# A helical minibinder on a pentapeptide repeat protein

The surface our binder covers is a row of neighboring strands on a pentapeptide repeat-containing protein from Pseudomonadota. Valines, alanine and leucine give it a hydrophobic patch, with charged side chains and a tyrosine nearby.

Here is the target: MQIDSQTYIAKLVAPSNWEECVYRYCTFERFNEDGLHVTSAFLDCRFESCDLYWALFNTAVLVGVGFKNCVFRGCSFSGCCFVECRFDGCSFENDNLGGPCRFDETRWYGCAQSQSQGLDHVWVPPLAIDEPIDLRR

And here is our starting binder, 94 residues long: MSLSTFRSIVFILAVLLVEMIENPNRSEFLQQAYVDLLEDVSKSDPELGEKIKEIIKDIYDFYDKNGFDDFDDFDEDDLTDFLLDRLIREVRRR

Computed backbone of the complex, before any changes:
Amino acid sequence: MQIDSQTYIAKLVAPSNWEECVYRYCTFERFNEDGLHVTSAFLDCRFESCDLYWALFNTAVLVGVGFKNCVFRGCSFSGCCFVECRFDGCSFENDNLGGPCRFDETRWYGCAQSQSQGLDHVWVPPLAIDEPIDLRR
Amino acid sequence: MSLSTFRSIVFILAVLLVEMIENPNRSEFLQQAYVDLLEDVSKSDPELGEKIKEIIKDIYDFYDKNGFDDFDDFDEDDLTDFLLDRLIREVRRR
């Protein structure tokens, strides 16, 4: 199922299903959820001010996705493919039991971050992290 | 490689392929992701890799032969669903 150009806002308009969908040109605002299964494709989407706990993105596909001011607590991104994604003001934190976010077998192509924490160890080469990555350069 | 892992890889490949077909001016990063993933599948399961390439070629030839000057003949949602269903069915036959 493919969903186009929708704006989802926590407590007002929520997606009917976070799994096995293709979202294009969608925005997801202020979601504060536990244990979401977010195994979908996101194309040219934005996540803004979301705070997700134990979300499972495993094998999601994210192309041209912007994350702004989001917090991920103990989330799993195992097997995700990130193409031309951007993380601005985002944090990847442990859950309340000390469990970190997981990035096993993630793939990264042309991604960038600014003012973000907890993501530096997944990018290769790490030396590109010494300076902000500018996708326009 | 488990069947669920193969299904996930097929899902990613289908999404990348549809995006490359519908947005041919997209950056080479998208193409690199596609090529890398297809190579990984072919290395782990050469027979499945060849089947995926055949499905992709058939879909691309269908697009080309029908002259998608007017993509309204095939709704983008319908094409995405068709491709995903086709690829998932091939994985299940294994």
């Amino acid at each position: 199922m493919q969903i186009d150009s929708q704006t989802y806002i926590a407590k007002l308009v929520a997606p009917s299903n976070w799994e096995e969908c293709v979202y294009r040109y969608c925005t997801f605002e202020r979601f504060n959820e536990d244990g979401l299964h977010v195994t979908s494709a996101f194309l040219d989407c934005r996540f803004e001010s979301c705070d997700l706990y134990w979300a499972l993105f495993n094998t999601a596909v994210l192309v041209g996705v912007g994350f702004k001011n989001c917090v991920f607590r103990g989330c799993s991104f195992s097997g995700c493919c990130f193409v031309e994604c951007r993380f601005d003001g985002c944090s990847f934190e442990n859950d309340n039991l000390g469990g970190p976010c997981r990035f096993d077998e993630t793939r990264w192509y042309g991604c960038a971050q600014s003012q973000s924490q907890g993501l530096d160890h997944v990018w290769v080469p790490p030396l590109a992290i010494d300076e902000p990555i500018d996708l326009r350069r | 490689m488990s069947l669920s892992t193969f299904r996930s890889i097929v899902f990613i490949l289908a999404v990348l392929l549809v995006e490359m077909i519908e947005n041919p001016n997209r950056s080479e990063f998208l193409q690199q992701a596609y090529v890398d993933l297809l190579e990984d599948v072919s290395k782990s399961d050469p027979e499945l890799g060849e089947k995926i390439k055949e499905i992709i070629k058939d879909i691309y030839d269908f697009y080309d032969k029908n002259g998608f000057d007017d993509f309204d003949d095939f709704d983008e949602d319908d094409l995405t669903d068709f491709l995903l269903d086709r690829l998932i069915r091939e994985v299940r036959r294994r």

Every structure and every effect on binding we discuss comes from computation, not experiment. We compare each design with the working design, the best one so far.

## Where helices 1 and 2 meet the strands

With I12Q+F29H+G67D, affinity for the target will probably increase. In helix 1, glutamine keeps isoleucine's contact with target V61, gives up target C81, and hydrogen-bonds to the target backbone at T59 and G79. In helix 2, histidine lies against target E84, Y109 and G110 as phenylalanine does, but adds a hydrogen bond to E84. Loop position 67 makes no lasting contact. The new bonds plausibly explain the gain, and we carry all three substitutions forward.

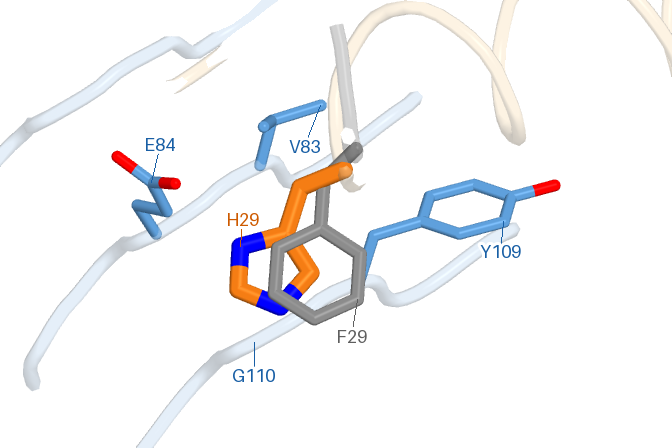
F29H, with the old side chain gray, the new one orange, and target V83, E84, Y109 and G110 blue. Dashes in these pictures mark polar contacts in a single prediction; the description keeps to bonds found in a majority of the models.

Next to the working design, R26N+A33G+D36N+D77K is predicted to bind far worse. No reliable pose emerges, so consider what is removed. The binder's loop residue R26 forms salt bridges with target D44 and E84, which neutral asparagine cannot do. Its A33 and D36 rest on target Y109, D36 with a hydrogen bond, and its D77 touches target Q2.

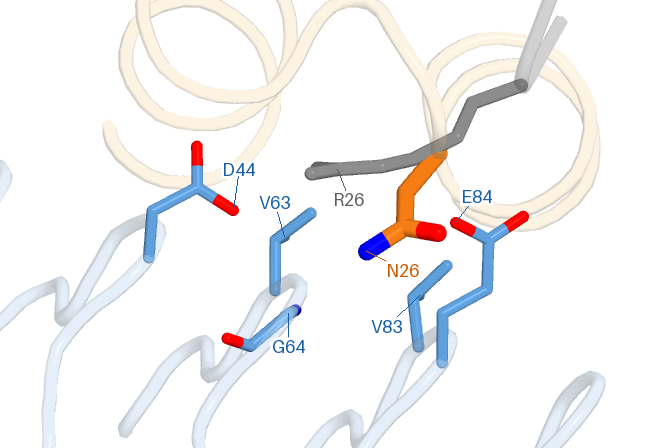
R26N, laid onto the earlier pose, near target D44 and E84.

The expected effect of Q12V+H29Q+D36V on binding is a large reduction. Again we have no trustworthy pose. Valine side chains cannot supply the hydrogen bonds from binder Q12 to the target backbone or binder D36 to target Y109, and H29Q removes the ring beside target E84.

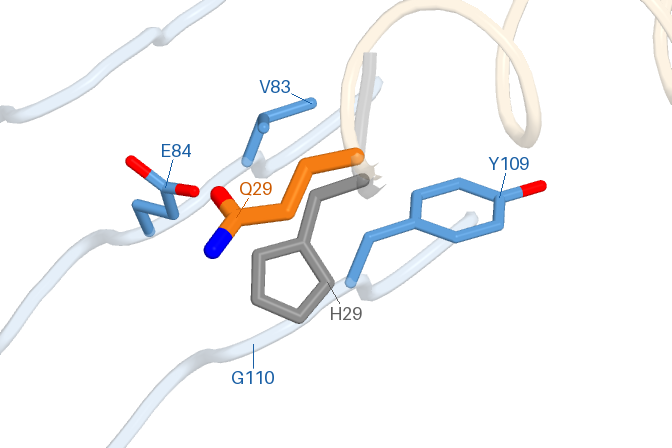
H29Q, laid onto the earlier pose, near target E84 and Y109.

## Along the flank of helix 2

Placed in the working design, Q32L+D77N seems inconsequential for predicted binding. Leucine keeps glutamine's contact with target Y109 and trades target L135 for L127 and I129. In helix 5, asparagine touches target Q2 just as aspartate does. Extra contacts appear elsewhere without evident benefit, and we keep neither substitution.

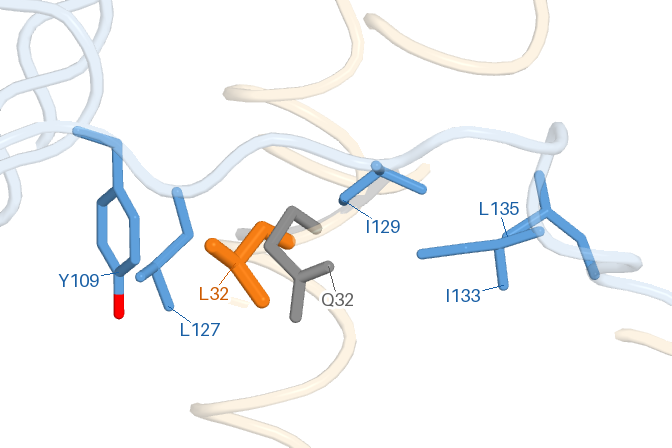
Q32L among target Y109, L127, I129 and L135.

Once E22A+L37V+F74V is introduced, the modelled binder is neither appreciably tighter nor weaker. V37 settles against target R107, which leucine only grazes, while binder positions 22 and 74 have no stable partner before or after. The working design stands.

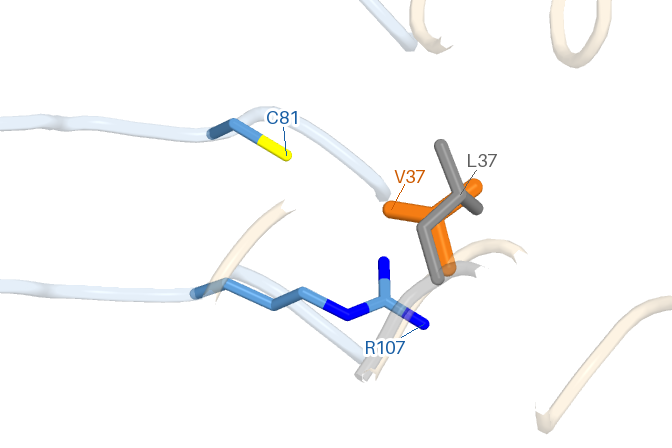
L37V beside target C81 and R107.

## The hydrophobic patch and its polar neighbors

With L16E+E19G+K43H+D77N, affinity will probably fall sharply. Binder L16 rests on target V61, and a charged glutamate loses that contact. Glycine erases binder E19's salt bridge to target R24 and its packing against target L43. These helix 1 losses are the likely cause, since binder position 43 stays out of contact and N77 hydrogen-bonds to target Q2.

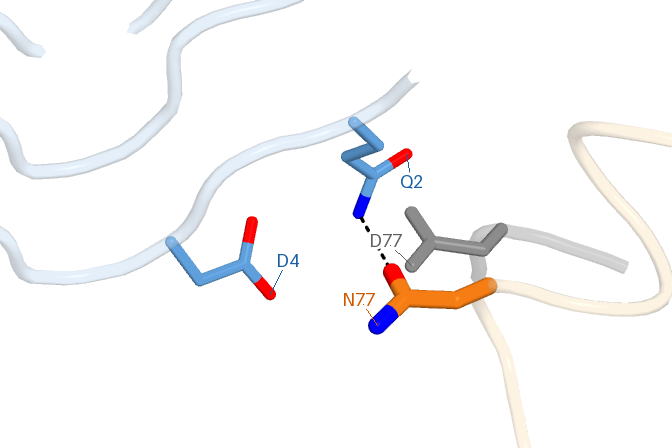
D77N beside target Q2 and D4.

Compared with the working design, V15M+R26W+D36R is expected to bind worse. Methionine keeps target A41 but exchanges V61 for V22. Tryptophan abandons the salt bridges to target D44 and E84 for contact with L135, and the new arginine touches target Y109 without aspartate's hydrogen bond. The binder shifts, and its H29 loses the bond to target E84. New packing apparently cannot repay these polar losses.

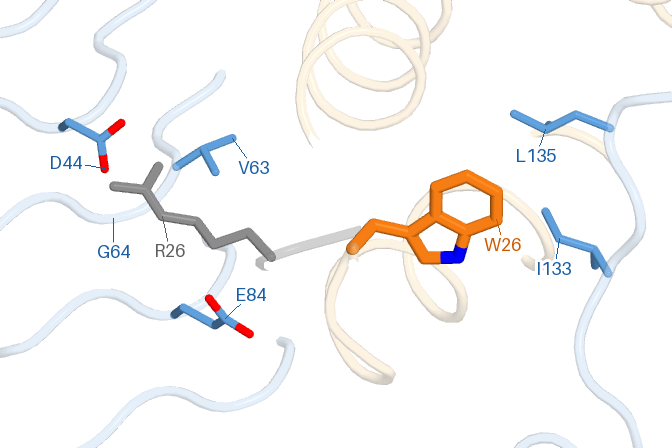
R26W with target D44, E84 and L135.

The computed effect of Q12L+V35W+D36Y+E39W is a large drop in binding. Leucine still touches target V61 and tyrosine still touches target Y109, but both positions lose their hydrogen bonds, suggesting that contact alone is insufficient. The tryptophans offer little: binder W35 brushes target L135, and W39 finds no partner.

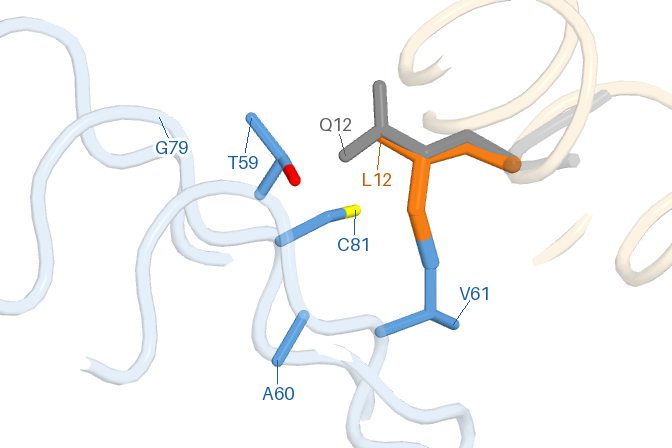
Q12L near target T59, V61 and G79.

It seems that D61E+D77N makes little difference to predicted binding. Position 61, in helix 3, stays out of contact. Binder N77 adds a hydrogen bond to its packing against target Q2, so a new hydrogen bond does not always pay. We leave both substitutions behind.

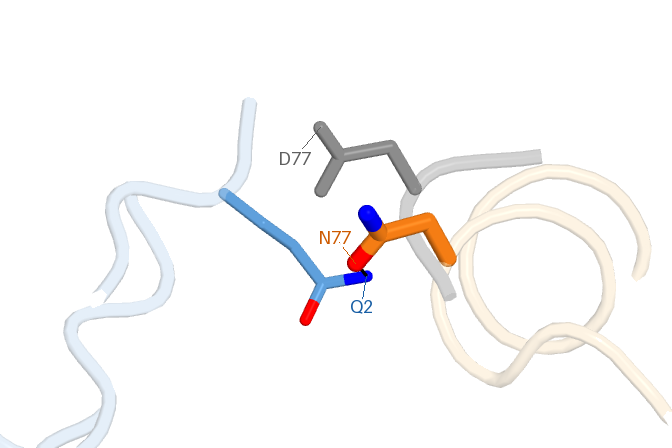
D77N beside target Q2.

Once L16R+V35R+D36N goes in, we expect a much weaker binder. There is no dependable pose to inspect. Arginine at position 16 would bring a charge to the target's hydrophobic V61, and asparagine may weaken the bond to target Y109. The binder's V35 has no steady contact to lose.

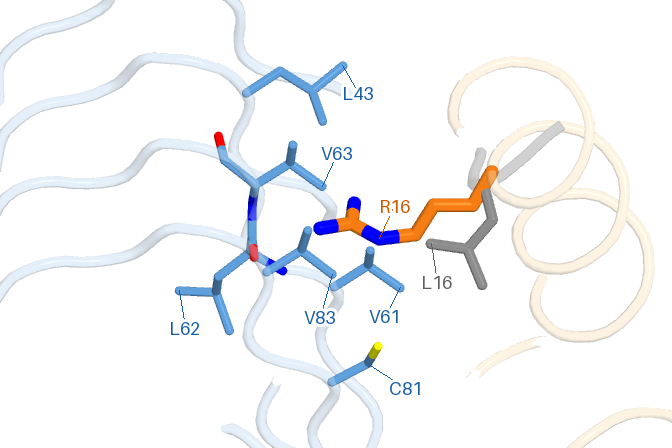
L16R, laid onto the earlier pose, near target L43, V61 and V63.

With Q12F+E19Y+R26E, affinity is likely to decrease. Phenylalanine spreads over target S40, A41, A60 and V61 but forfeits the backbone hydrogen bonds. Tyrosine trades the salt bridge with target R24 for packing and a hydrogen bond to target D44. Glutamate at position 26 loses contact, plausibly repelled by arginine's former partners, target D44 and E84.

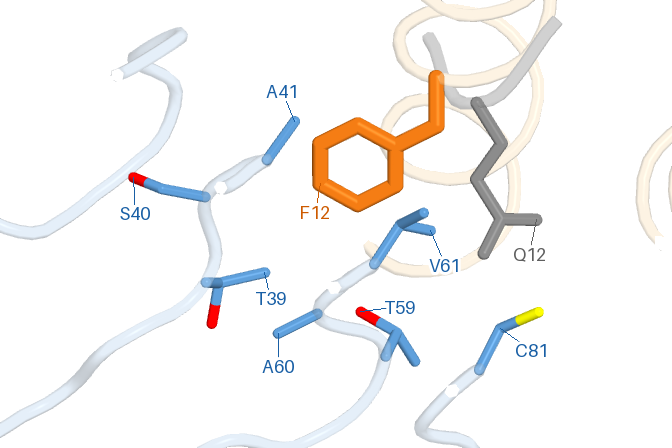
Q12F among target S40, A41, A60 and V61.

## Around target V22 and R107

Next to the working design, L37V+S44K+E76V+R94N is predicted to bind better. In helix 2, K44 forms a salt bridge to target E105 where serine has no partner. In helix 5, V76 exchanges a salt bridge with target R24 for hydrophobic contact with target V22. Binder V37 meets target R107, as in an earlier neutral design, and position 94 stays free. That points toward K44 or V76, although the pose also shifts and neither is tested alone. All four join the working design.

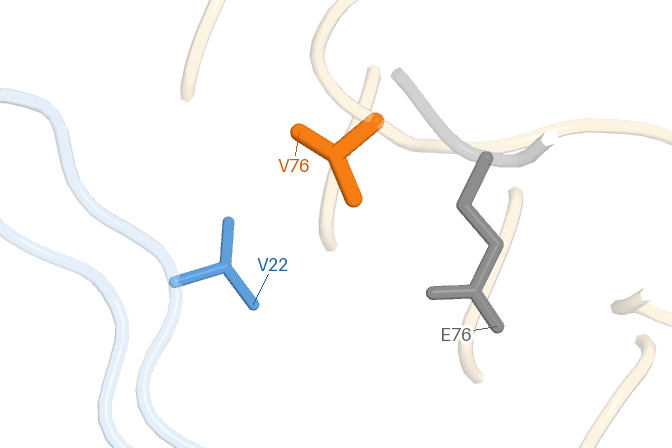
E76V beside target V22, with the old binder laid onto the new pose.

Judged against this new working design, the effect of F11L+V15R+N23L+D36T is a steep reduction in modelled binding. Binder F11 covers target V22, S40 and A41, and the smaller leucine loses them all. R15 brings a charge against target S40 and A41 while losing V61. Threonine drops the hydrogen bond to target Y109, and loop position 23 loses a faint contact with target R24.

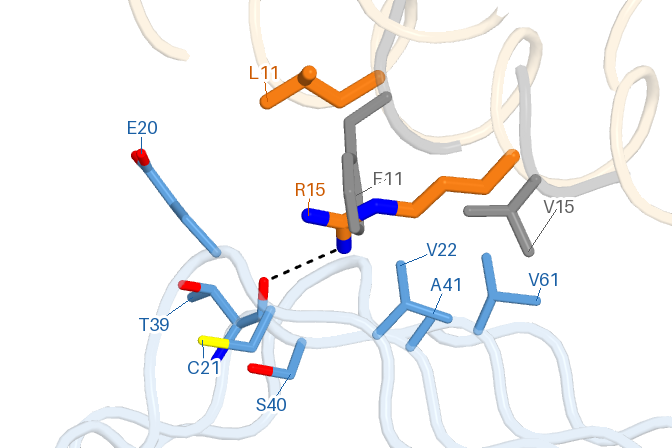
F11L+V15R near target V22, S40, A41 and V61.

In prediction, E19D+A33V+D40F+Y60H seems strongly unfavorable to binding. Without a credible pose, we can only infer why. Aspartate shortens the reach to target R24, valine may crowd target Y109, and phenylalanine cannot form a salt bridge with target R107. Histidine also replaces a helix 3 tyrosine that lies against target L135 and R136.

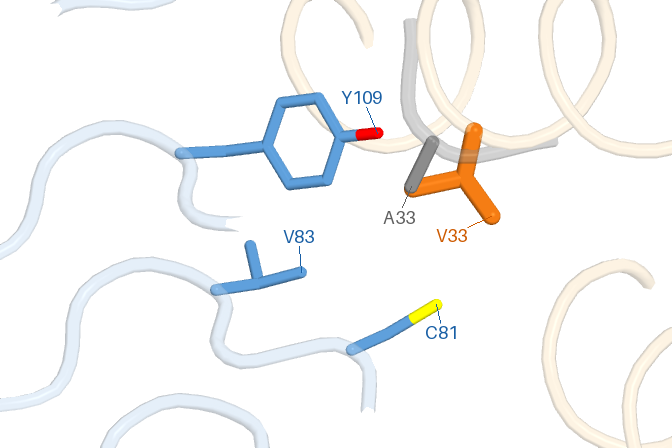
A33V, laid onto the earlier pose, near target C81, V83 and Y109.

## The early turns of helix 1

Once F11L+L17V+E28R+A33L is introduced, the binder is predicted to become far weaker. L11 retains just a trace of phenylalanine's contacts, at target V22. V17 loses target L135, and binder position 28 remains marginal. L33 reaches beyond target Y109 to C81 and R107, but its bulk may disturb the fit: binder Q12 loses its bond to target G79, and binder L30 leaves target V63.

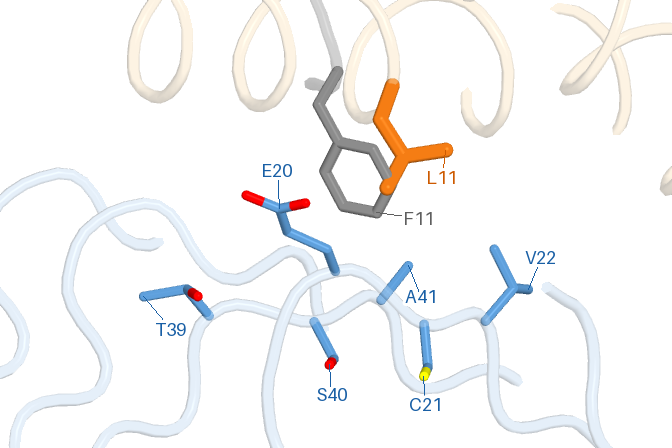
F11L near target V22, S40 and A41.

With S4K+S8L, affinity will probably rise. Lysine gives previously idle position 4 a salt bridge to the target's E19. Leucine exchanges serine's contact with target T59 for packing against target E20 and T39. Engaging this acidic loop seems to outweigh a few contacts lost elsewhere, and we keep both substitutions.

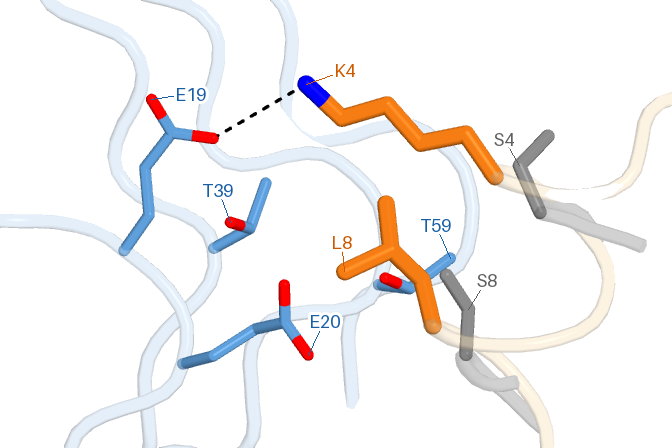
S4K+S8L with target E19, E20, T39 and T59.

## The whole interface

Our best design carries S4K+S8L+I12Q+F29H+L37V+S44K+G67D+E76V+R94N. Its interface is modelled with confidence, and it is predicted to bind far better than the start.

Here is its sequence: MSLKTFRLIVFQLAVLLVEMIENPNRSEHLQQAYVDVLEDVSKKDPELGEKIKEIIKDIYDFYDKNDFDDFDDFDVDDLTDFLLDRLIREVRRN

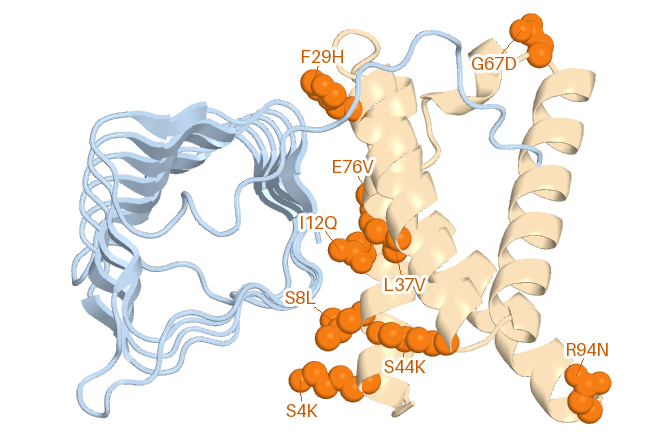
The final complex, with the target pale blue, the binder pale orange, and side chains that differ from the start as orange spheres.

So what does this target want? Because substitutions come in groups, we must infer each position's role. Over the hydrophobic strands, the predictions favor an aromatic F11 and nonpolar V15, L16 and L30 on the binder, with a small A33 against target Y109. They favor hydrogen bonds from binder Q12 to the target backbone, H29 to target E84, and D36 to target Y109.

Around these, they favor complementary charges: binder E19 and D40 facing target R24 and R107, and binder R26 facing target D44 and E84. The gains also come with binder lysines at 4 and 44 and nonpolar side chains at 8 and 76.

The predictions disfavor charges at binder positions 15 and 16, a smaller side chain at 11, extra bulk at 33, and trading the polar bonds of Q12, E19, R26 or D36 for packing alone.